# Changing a minibinder against hydrogenase maturation protease

The target is hydrogenase maturation protease from a Deltaproteobacteria bacterium.

Target sequence: MTRPEPARIVCIGNRFVEADALGPRVFDRLSAQALPRGVAVIDGGTRGPDLLSECDGARRIVFVDALRGFGPPGEVVRLSEVDADLGPTDHGAGLPWLLRALPLAFDPAPDACVVGADGAPDDALCARVAAAALAAIRASGGAP

Starting binder sequence: SEAAIRRFFLSAVQRVTRLKRRVRAGDGVEEARRALAELRDELRRFLEELAESLSEEAREVFLELFEEIRRFIQ

Every structure here is a computed model, and every binding outcome is a prediction rather than a measurement.

Round 1. After changing the binder's isoleucine 5 to serine, leucine 10 to phenylalanine and valine 13 to methionine, the complex shows much poorer predicted binding. Phe10 rests on target Phe106 where leucine met Ala105, Met13 adds target Pro49 to its contacts with Leu52 and Trp97, and Ser5 loses a faint touch on target Leu104. These modest shifts do not explain so large a drop. The starting design remains the running best.

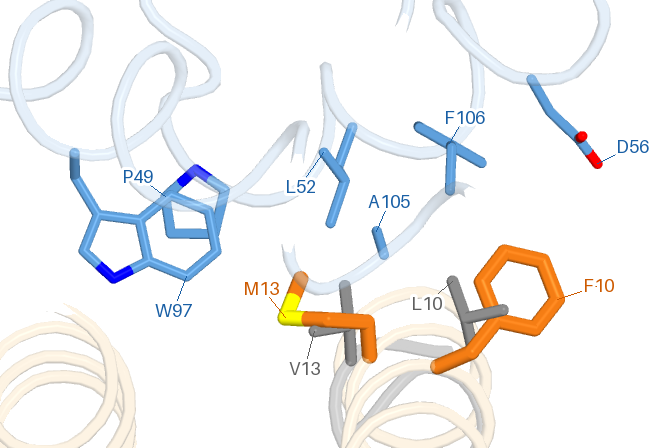
Valine 13 to methionine and leucine 10 to phenylalanine, with old side chains gray, new ones orange and target residues, including Leu52, Trp97 and Phe106, blue. Throughout, dashed lines are the polar contacts of just the one model drawn; the discussion ignores those that don't recur across predictions.

Round 2. The likely effect of isoleucine 5 to lysine, glutamate 60 to leucine and valine 61 to isoleucine is weaker predicted binding. Ile61 keeps valine's contacts with target Trp97, Arg100, Ala101 and Leu104, while binder positions 5 and 60 lose their light touches. Removing an acid near target Arg100, or crowding a snug site, could be responsible. The changes are dropped.

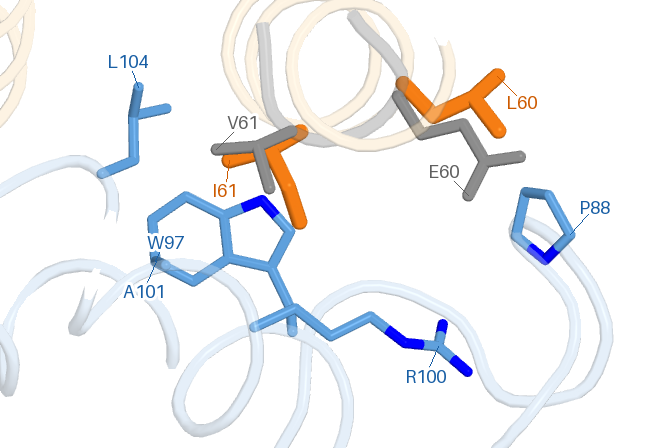
Valine 61 to isoleucine and glutamate 60 to leucine, beside target Trp97, Arg100, Ala101 and Leu104.

Round 3. With leucine 10 to arginine and glutamate 57 to valine, the design is predicted to outperform the running best. On the binder's first helix, Leu10 met only target Ala105. Arg10 keeps that contact, hydrogen bonds to the same residue's backbone, lies against target Phe106 and forms a salt bridge with target Asp56. Arginine seems suited to this spot because its long stem can cover a greasy surface while its charged tip reaches an acid. On the third helix, Val57 leans on target Arg100 as glutamate did. Either change may contribute, and both carry forward.

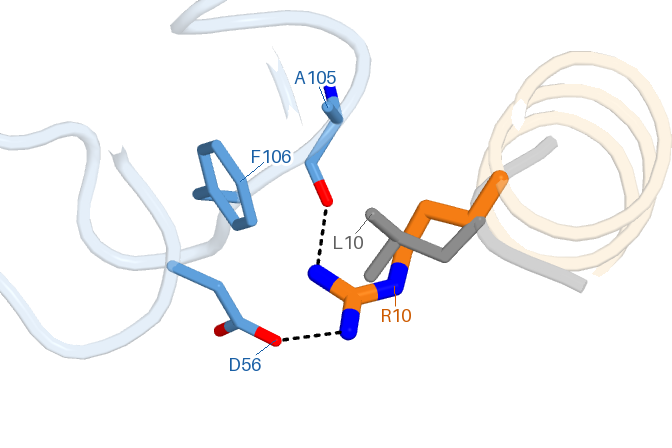
Leucine 10 to arginine, with target Asp56, Ala105 and Phe106.

Round 4. The variant with valine 57 to isoleucine and alanine 58 to serine is predicted to be a looser binder than the running best. Ile57 still meets target Arg100, but Ser58 only grazes target Leu104, which alanine sat against. A polar hydroxyl may be a poor neighbor for that leucine. Neither change is kept.

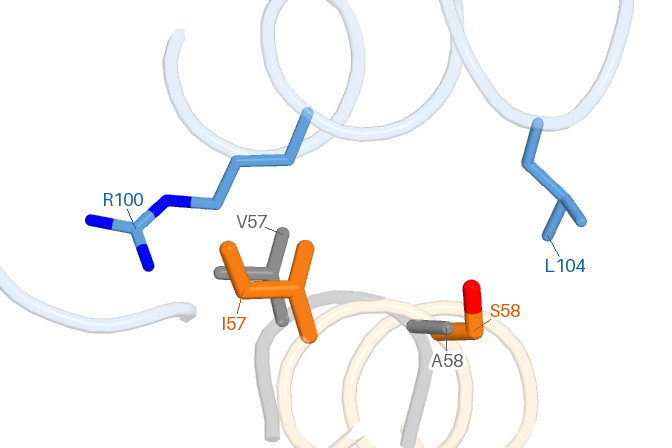
Valine 57 to isoleucine and alanine 58 to serine, next to target Arg100 and Leu104.

Round 5. Changing phenylalanine 9 to tryptophan and arginine 10 to glutamate makes predicted binding far weaker. No reliable bound arrangement emerges, so only the old contacts offer clues. Binder Phe9 sat among target Leu52, Trp97, Ala101, Leu104 and Ala105, where tryptophan may be too bulky, and Glu10 would bring a negative charge toward target Asp56. The pair is discarded.

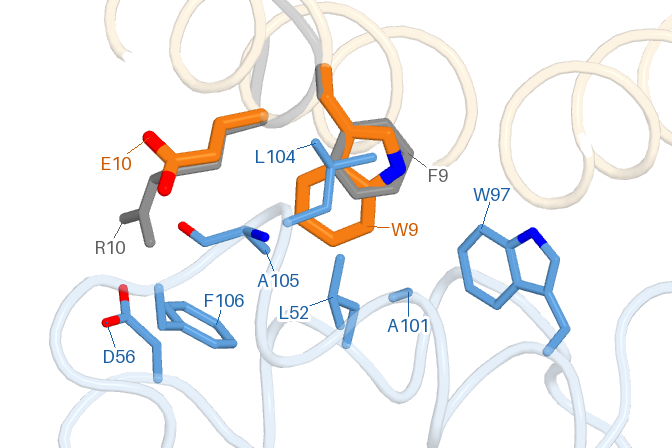
Phenylalanine 9 to tryptophan and arginine 10 to glutamate, laid onto the earlier pose near target Asp56, Trp97 and Ala105.

Round 6. When it comes to valine 16 to alanine, alanine 35 to arginine and phenylalanine 66 to arginine, predicted binding gets much worse. The binder cannot be placed with confidence, although none of the original residues steadily touched the target. The contacts give no explanation, but the new arginines might disturb how the binder's own helices fit together. The running best stands.

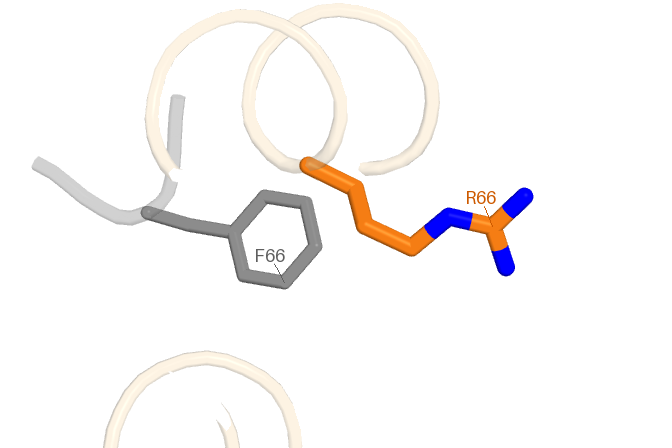
Phenylalanine 66 to arginine, laid onto the earlier pose, with no target residue close enough to draw.

Round 7. Following arginine 10 to leucine, threonine 17 to valine and valine 57 to threonine, the complex shows roughly unchanged predicted binding. Leu10 gives up the salt bridge to target Asp56 and retains only Ala105. Val17 loses a hydrogen bond to target Asp50 but adds contact with Pro49, and Thr57 stays on target Arg100. Either the lost bonds matter less than they appear to, or the other changes compensate. The set is not adopted.

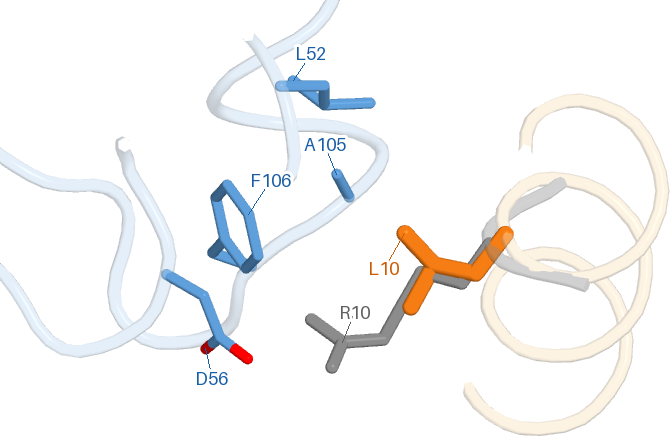
Arginine 10 to leucine, with target Leu52, Asp56, Ala105 and Phe106.

Round 8. The effect of arginine 6 to glutamate, phenylalanine 9 to tyrosine and glutamate 68 to tyrosine is that expected binding gets much weaker, and the modelled complex is too uncertain to read. Binder Arg6 had hydrogen bonded to the backbone of target Leu104 and lain against Asp107, which could repel a glutamate. Tyr9 would also push a hydroxyl into the target's hydrophobic patch. All three changes are dropped.

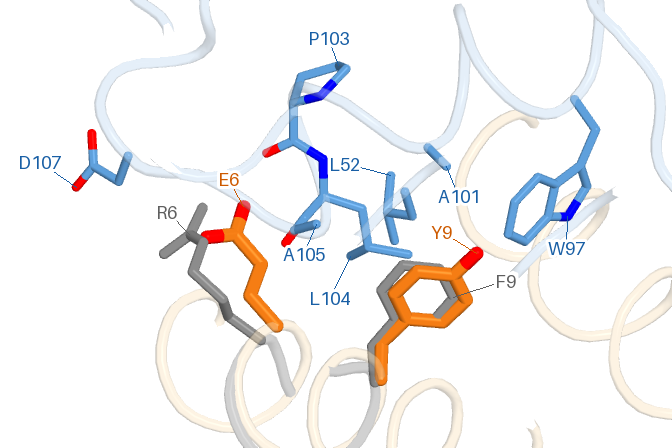
Phenylalanine 9 to tyrosine and arginine 6 to glutamate, overlaid on the earlier pose near target Trp97, Leu104 and Asp107.

Round 9. With alanine 58 to valine and glutamate 60 to alanine, the design is predicted to underperform the running best. Val58 still meets target Leu104, while Ala60 loses a faint contact with target Arg100. Elsewhere, binder Lys20 and Arg24 gain salt bridges to target Asp50, but binder Arg6 loses its hydrogen bond and its contacts with target Ala105 and Phe106. The larger valine may nudge the binder out of position. Neither change stays.

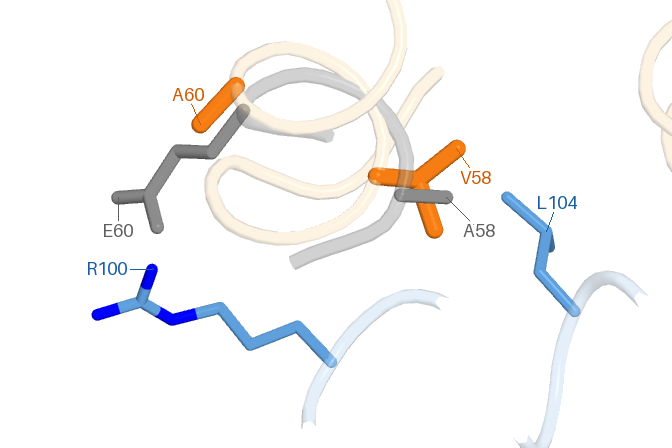
Alanine 58 to valine and glutamate 60 to alanine, beside target Arg100 and Leu104.

Round 10. The variant carrying arginine 10 to leucine, phenylalanine 62 to leucine and glutamate 64 to leucine is expected to bind far more loosely than the running best. Leu10 loses the bridge to target Asp56, Leu62 hardly reaches target Leu104, and Leu64 remains on target Trp97. Since Leu10 was tolerated in round 7, suspicion falls more on the other two changes. The variant is set aside.

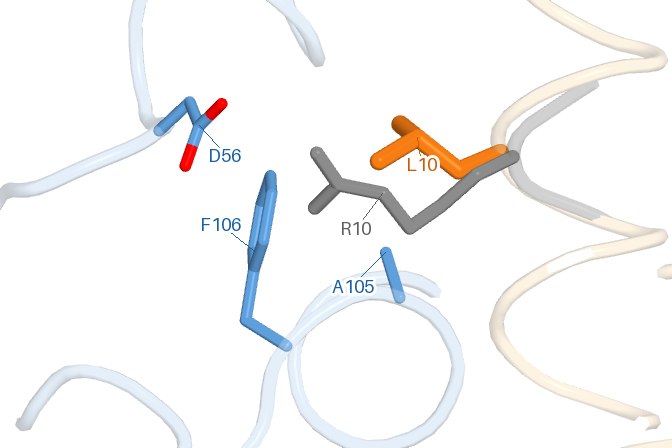
Arginine 10 to leucine, near target Asp56, Ala105 and Phe106.

Round 11. Changing arginine 6 to alanine, arginine 10 to isoleucine and glutamate 64 to tryptophan makes computed binding much weaker. The binder sits differently: Ile10 moves onto the target patch around Trp97 and Leu104, Trp64 shifts from target Trp97 to Pro49 and Asp50, and Ala6 only brushes target Leu104. The two arginines may have helped set the original orientation. Nothing carries forward.

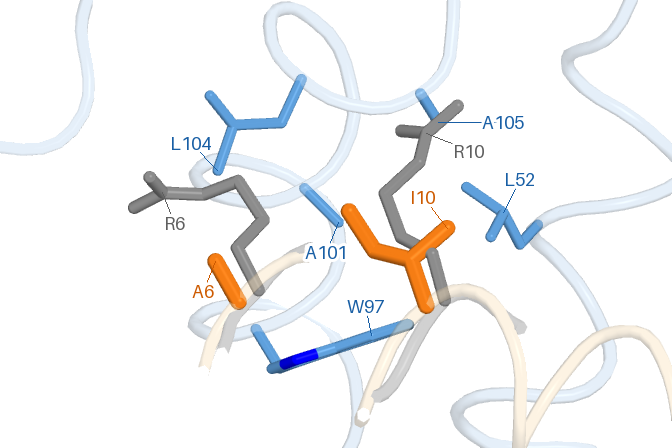
Arginine 10 to isoleucine and arginine 6 to alanine, with the old binder laid onto the new pose near target Trp97, Leu104 and Ala105.

Round 12. As for phenylalanine 9 to tyrosine, glutamate 60 to asparagine and glutamate 68 to alanine, predicted binding gets far worse, with no dependable placement of the binder. The glutamates had limited contacts, with target Arg100 and Pro49 respectively, whereas Phe9 was central. Burying tyrosine's hydroxyl without a partner is a plausible cost. The running best is unchanged.

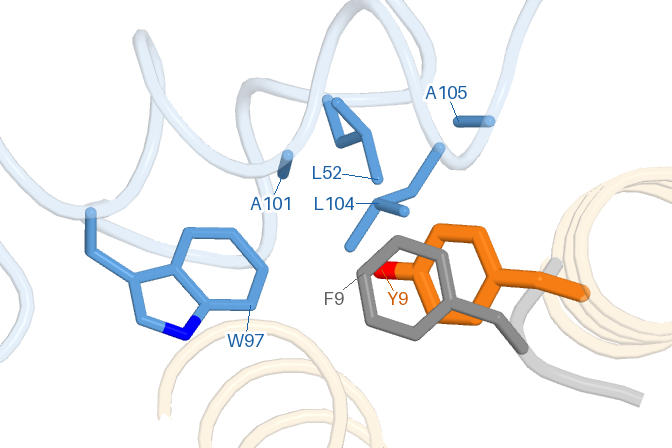
Phenylalanine 9 to tyrosine, among target Leu52, Trp97, Ala101, Leu104 and Ala105.

Round 13. After phenylalanine 9 to tyrosine and glutamate 60 to tyrosine, the complex shows severely impaired predicted binding and no trustworthy geometry. Tyr9 is the change shared with rounds 8 and 12, which strengthens the case that the target's hydrophobic patch disfavors it, though it has not appeared alone. Both changes are dropped.

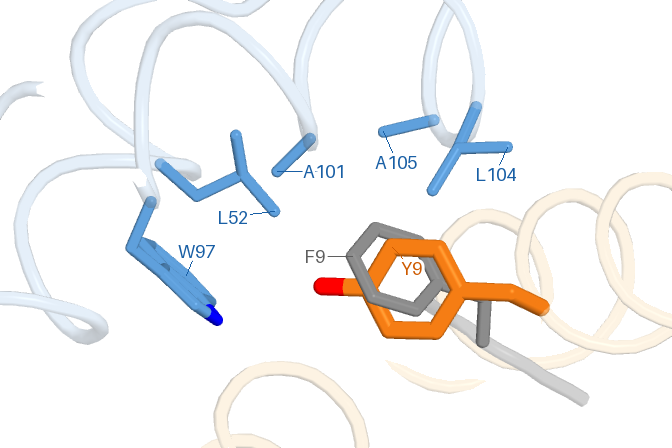
Phenylalanine 9 to tyrosine, with target residues including Leu52, Trp97 and Leu104.

Round 14. The effect of phenylalanine 9 to histidine, arginine 10 to proline and phenylalanine 62 to tyrosine is that predicted binding gets far weaker. The binder's position is again uncertain. Histidine and tyrosine add polarity where both phenylalanines touched target Leu104, while proline cannot bridge to target Asp56 and tends to break helices. Any of these could hurt, and none is kept.

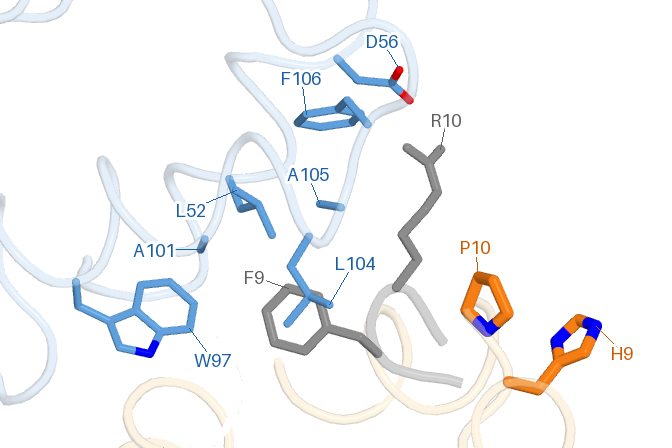
Phenylalanine 9 to histidine and arginine 10 to proline, laid onto the earlier pose near target Asp56, Trp97 and Leu104.

Round 15. With phenylalanine 9 to tryptophan, arginine 10 to glutamine and valine 13 to isoleucine, the design is predicted to fall far short of the running best. No convincing complex forms in the model. Unlike the glutamate of round 5, neutral Gln10 should not repel target Asp56, so tryptophan's bulk looks like a shared problem, although both variants also give up Arg10. The set is discarded.

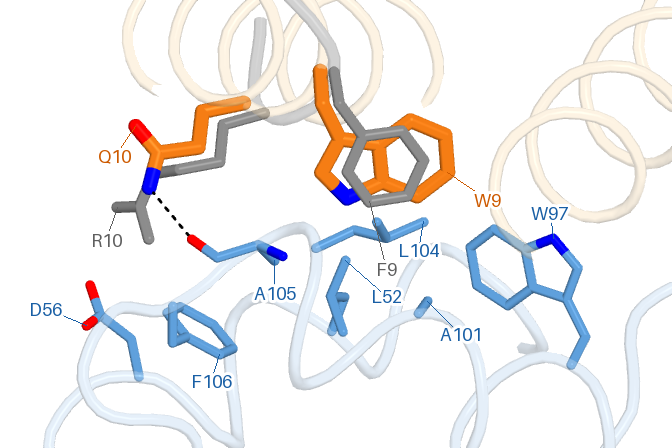
Phenylalanine 9 to tryptophan and arginine 10 to glutamine, beside target Leu52, Asp56, Trp97 and Phe106.

Round 16. The variant with phenylalanine 9 to leucine, valine 16 to alanine and leucine 47 to isoleucine is predicted to be a tighter binder than the running best. Leu9 holds target Trp97, Leu104 and Ala105 but lets go of Leu52 and Ala101. Binder positions 16 and 47 have no steady target contact before or after. Salt bridges appear from binder Lys20 to target Asp50 and from binder Glu60 to target Arg100, while Arg6 and Arg10 lose their hydrogen bonds to the target backbone and binder Phe62 comes off target Leu104. A smaller, still hydrophobic residue at position 9 may let the helices settle differently, but the credit cannot be divided. All three changes carry forward.

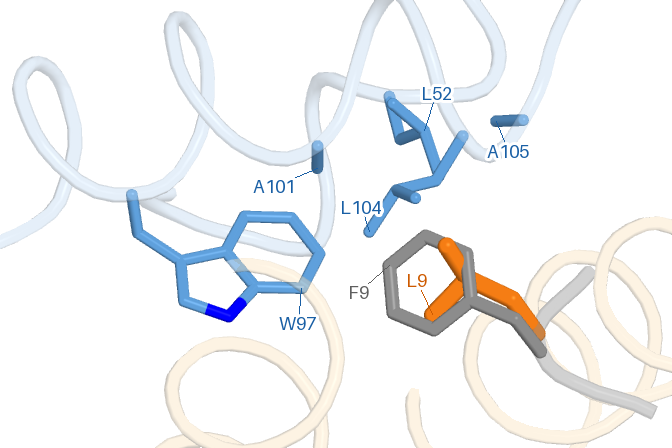
Phenylalanine 9 to leucine, among target Leu52, Trp97, Ala101, Leu104 and Ala105.

Round 17. Changing alanine 58 to isoleucine and glutamate 68 to glutamine makes predicted binding much weaker. Ile58 still touches target Leu104, and Gln68 meets target Pro49 more fully than glutamate did, so the contacts do not account for the loss. Together with rounds 4 and 9, it suggests that binder position 58 prefers something small and nonpolar. The running best stays.

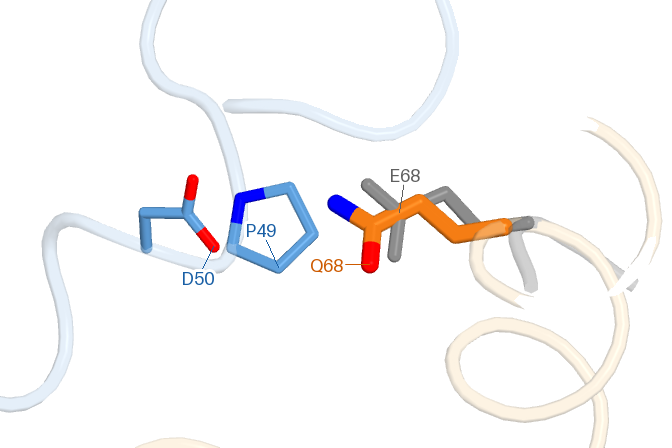
Glutamate 68 to glutamine, next to target Pro49 and Asp50.

Round 18. When it comes to arginine 6 to glutamine, leucine 65 to tyrosine and glutamate 68 to lysine, expected binding gets far worse, and the binder finds no clear seat. Arg6 had lain along target Ala105, Phe106 and Asp107, while Leu65 and Glu68 only skimmed the target. Losing that arginine, or fitting a bulky tyrosine beside target Trp97, may be the cause. The changes are dropped.

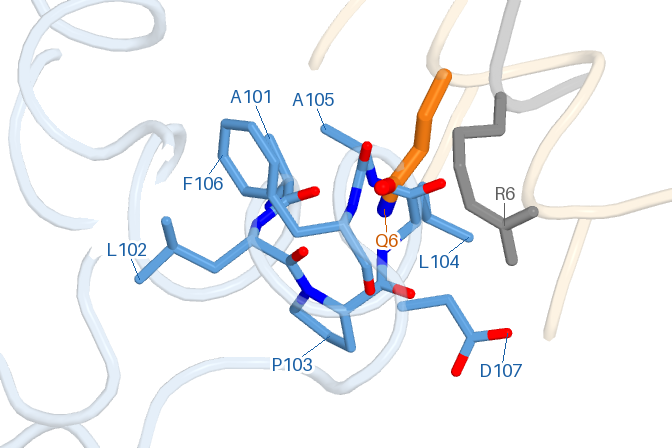
Arginine 6 to glutamine, overlaid on the earlier pose beside target residues Ala101 through Asp107.

Round 19. Following valine 13 to isoleucine and threonine 17 to valine, the complex shows about the same predicted binding. Ile13 adds target Pro49 to its contacts with Leu52 and Trp97, and binder Leu9 now reaches target Leu52. Val17 stays against target Asp50 but cannot hydrogen bond to it as threonine did. The extra packing may offset the lost bond, and the running best is retained.

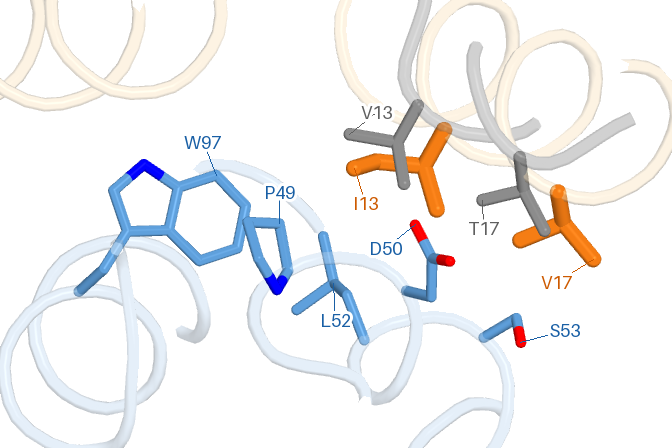
Valine 13 to isoleucine and threonine 17 to valine, with target Pro49, Asp50, Leu52 and Trp97.

The best design overall comes from round 16. It combines phenylalanine 9 to leucine, leucine 10 to arginine, valine 16 to alanine, leucine 47 to isoleucine and glutamate 57 to valine. It is predicted to bind far better than the starting design, with a confidently modelled interface.

Final binder sequence: SEAAIRRFLRSAVQRATRLKRRVRAGDGVEEARRALAELRDELRRFIEELAESLSEVAREVFLELFEEIRRFIQ

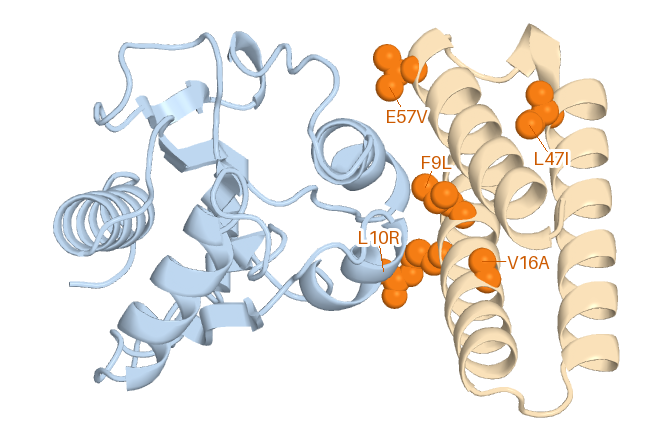
The whole final complex, with the target pale blue, the binder pale orange and side chains that differ from the start as orange spheres.

The predictions favor a compact hydrophobic center, built from the binder's first and third helices, over target Leu52, Trp97, Ala101, Leu104 and Ala105. Binder position 9 is leucine in the best design, with phenylalanine also workable. Valine or isoleucine suits position 13, alanine suits 58 and valine suits 61.

Around that center, they favor matching charges: binder Arg6 beside target Asp107, binder Arg10 at target Asp56, binder Lys20 at target Asp50, and binder Glu60 and Glu64 at target Arg100, where binder Val57 also rests. This rim has some latitude, since a binder with Leu10, Val17 and Thr57 together holds level.

The predictions disfavor tryptophan, tyrosine or histidine at binder position 9, larger residues at 58, and replacing Arg6 or the glutamates at 60, 64 and 68. Variants that replace binder Phe62 or Phe66 also fare poorly. Because every change comes with others, these are patterns across variants and not isolated effects. Within that limit, the models favor modestly sized nonpolar side chains in the middle and complementary charges at the edge.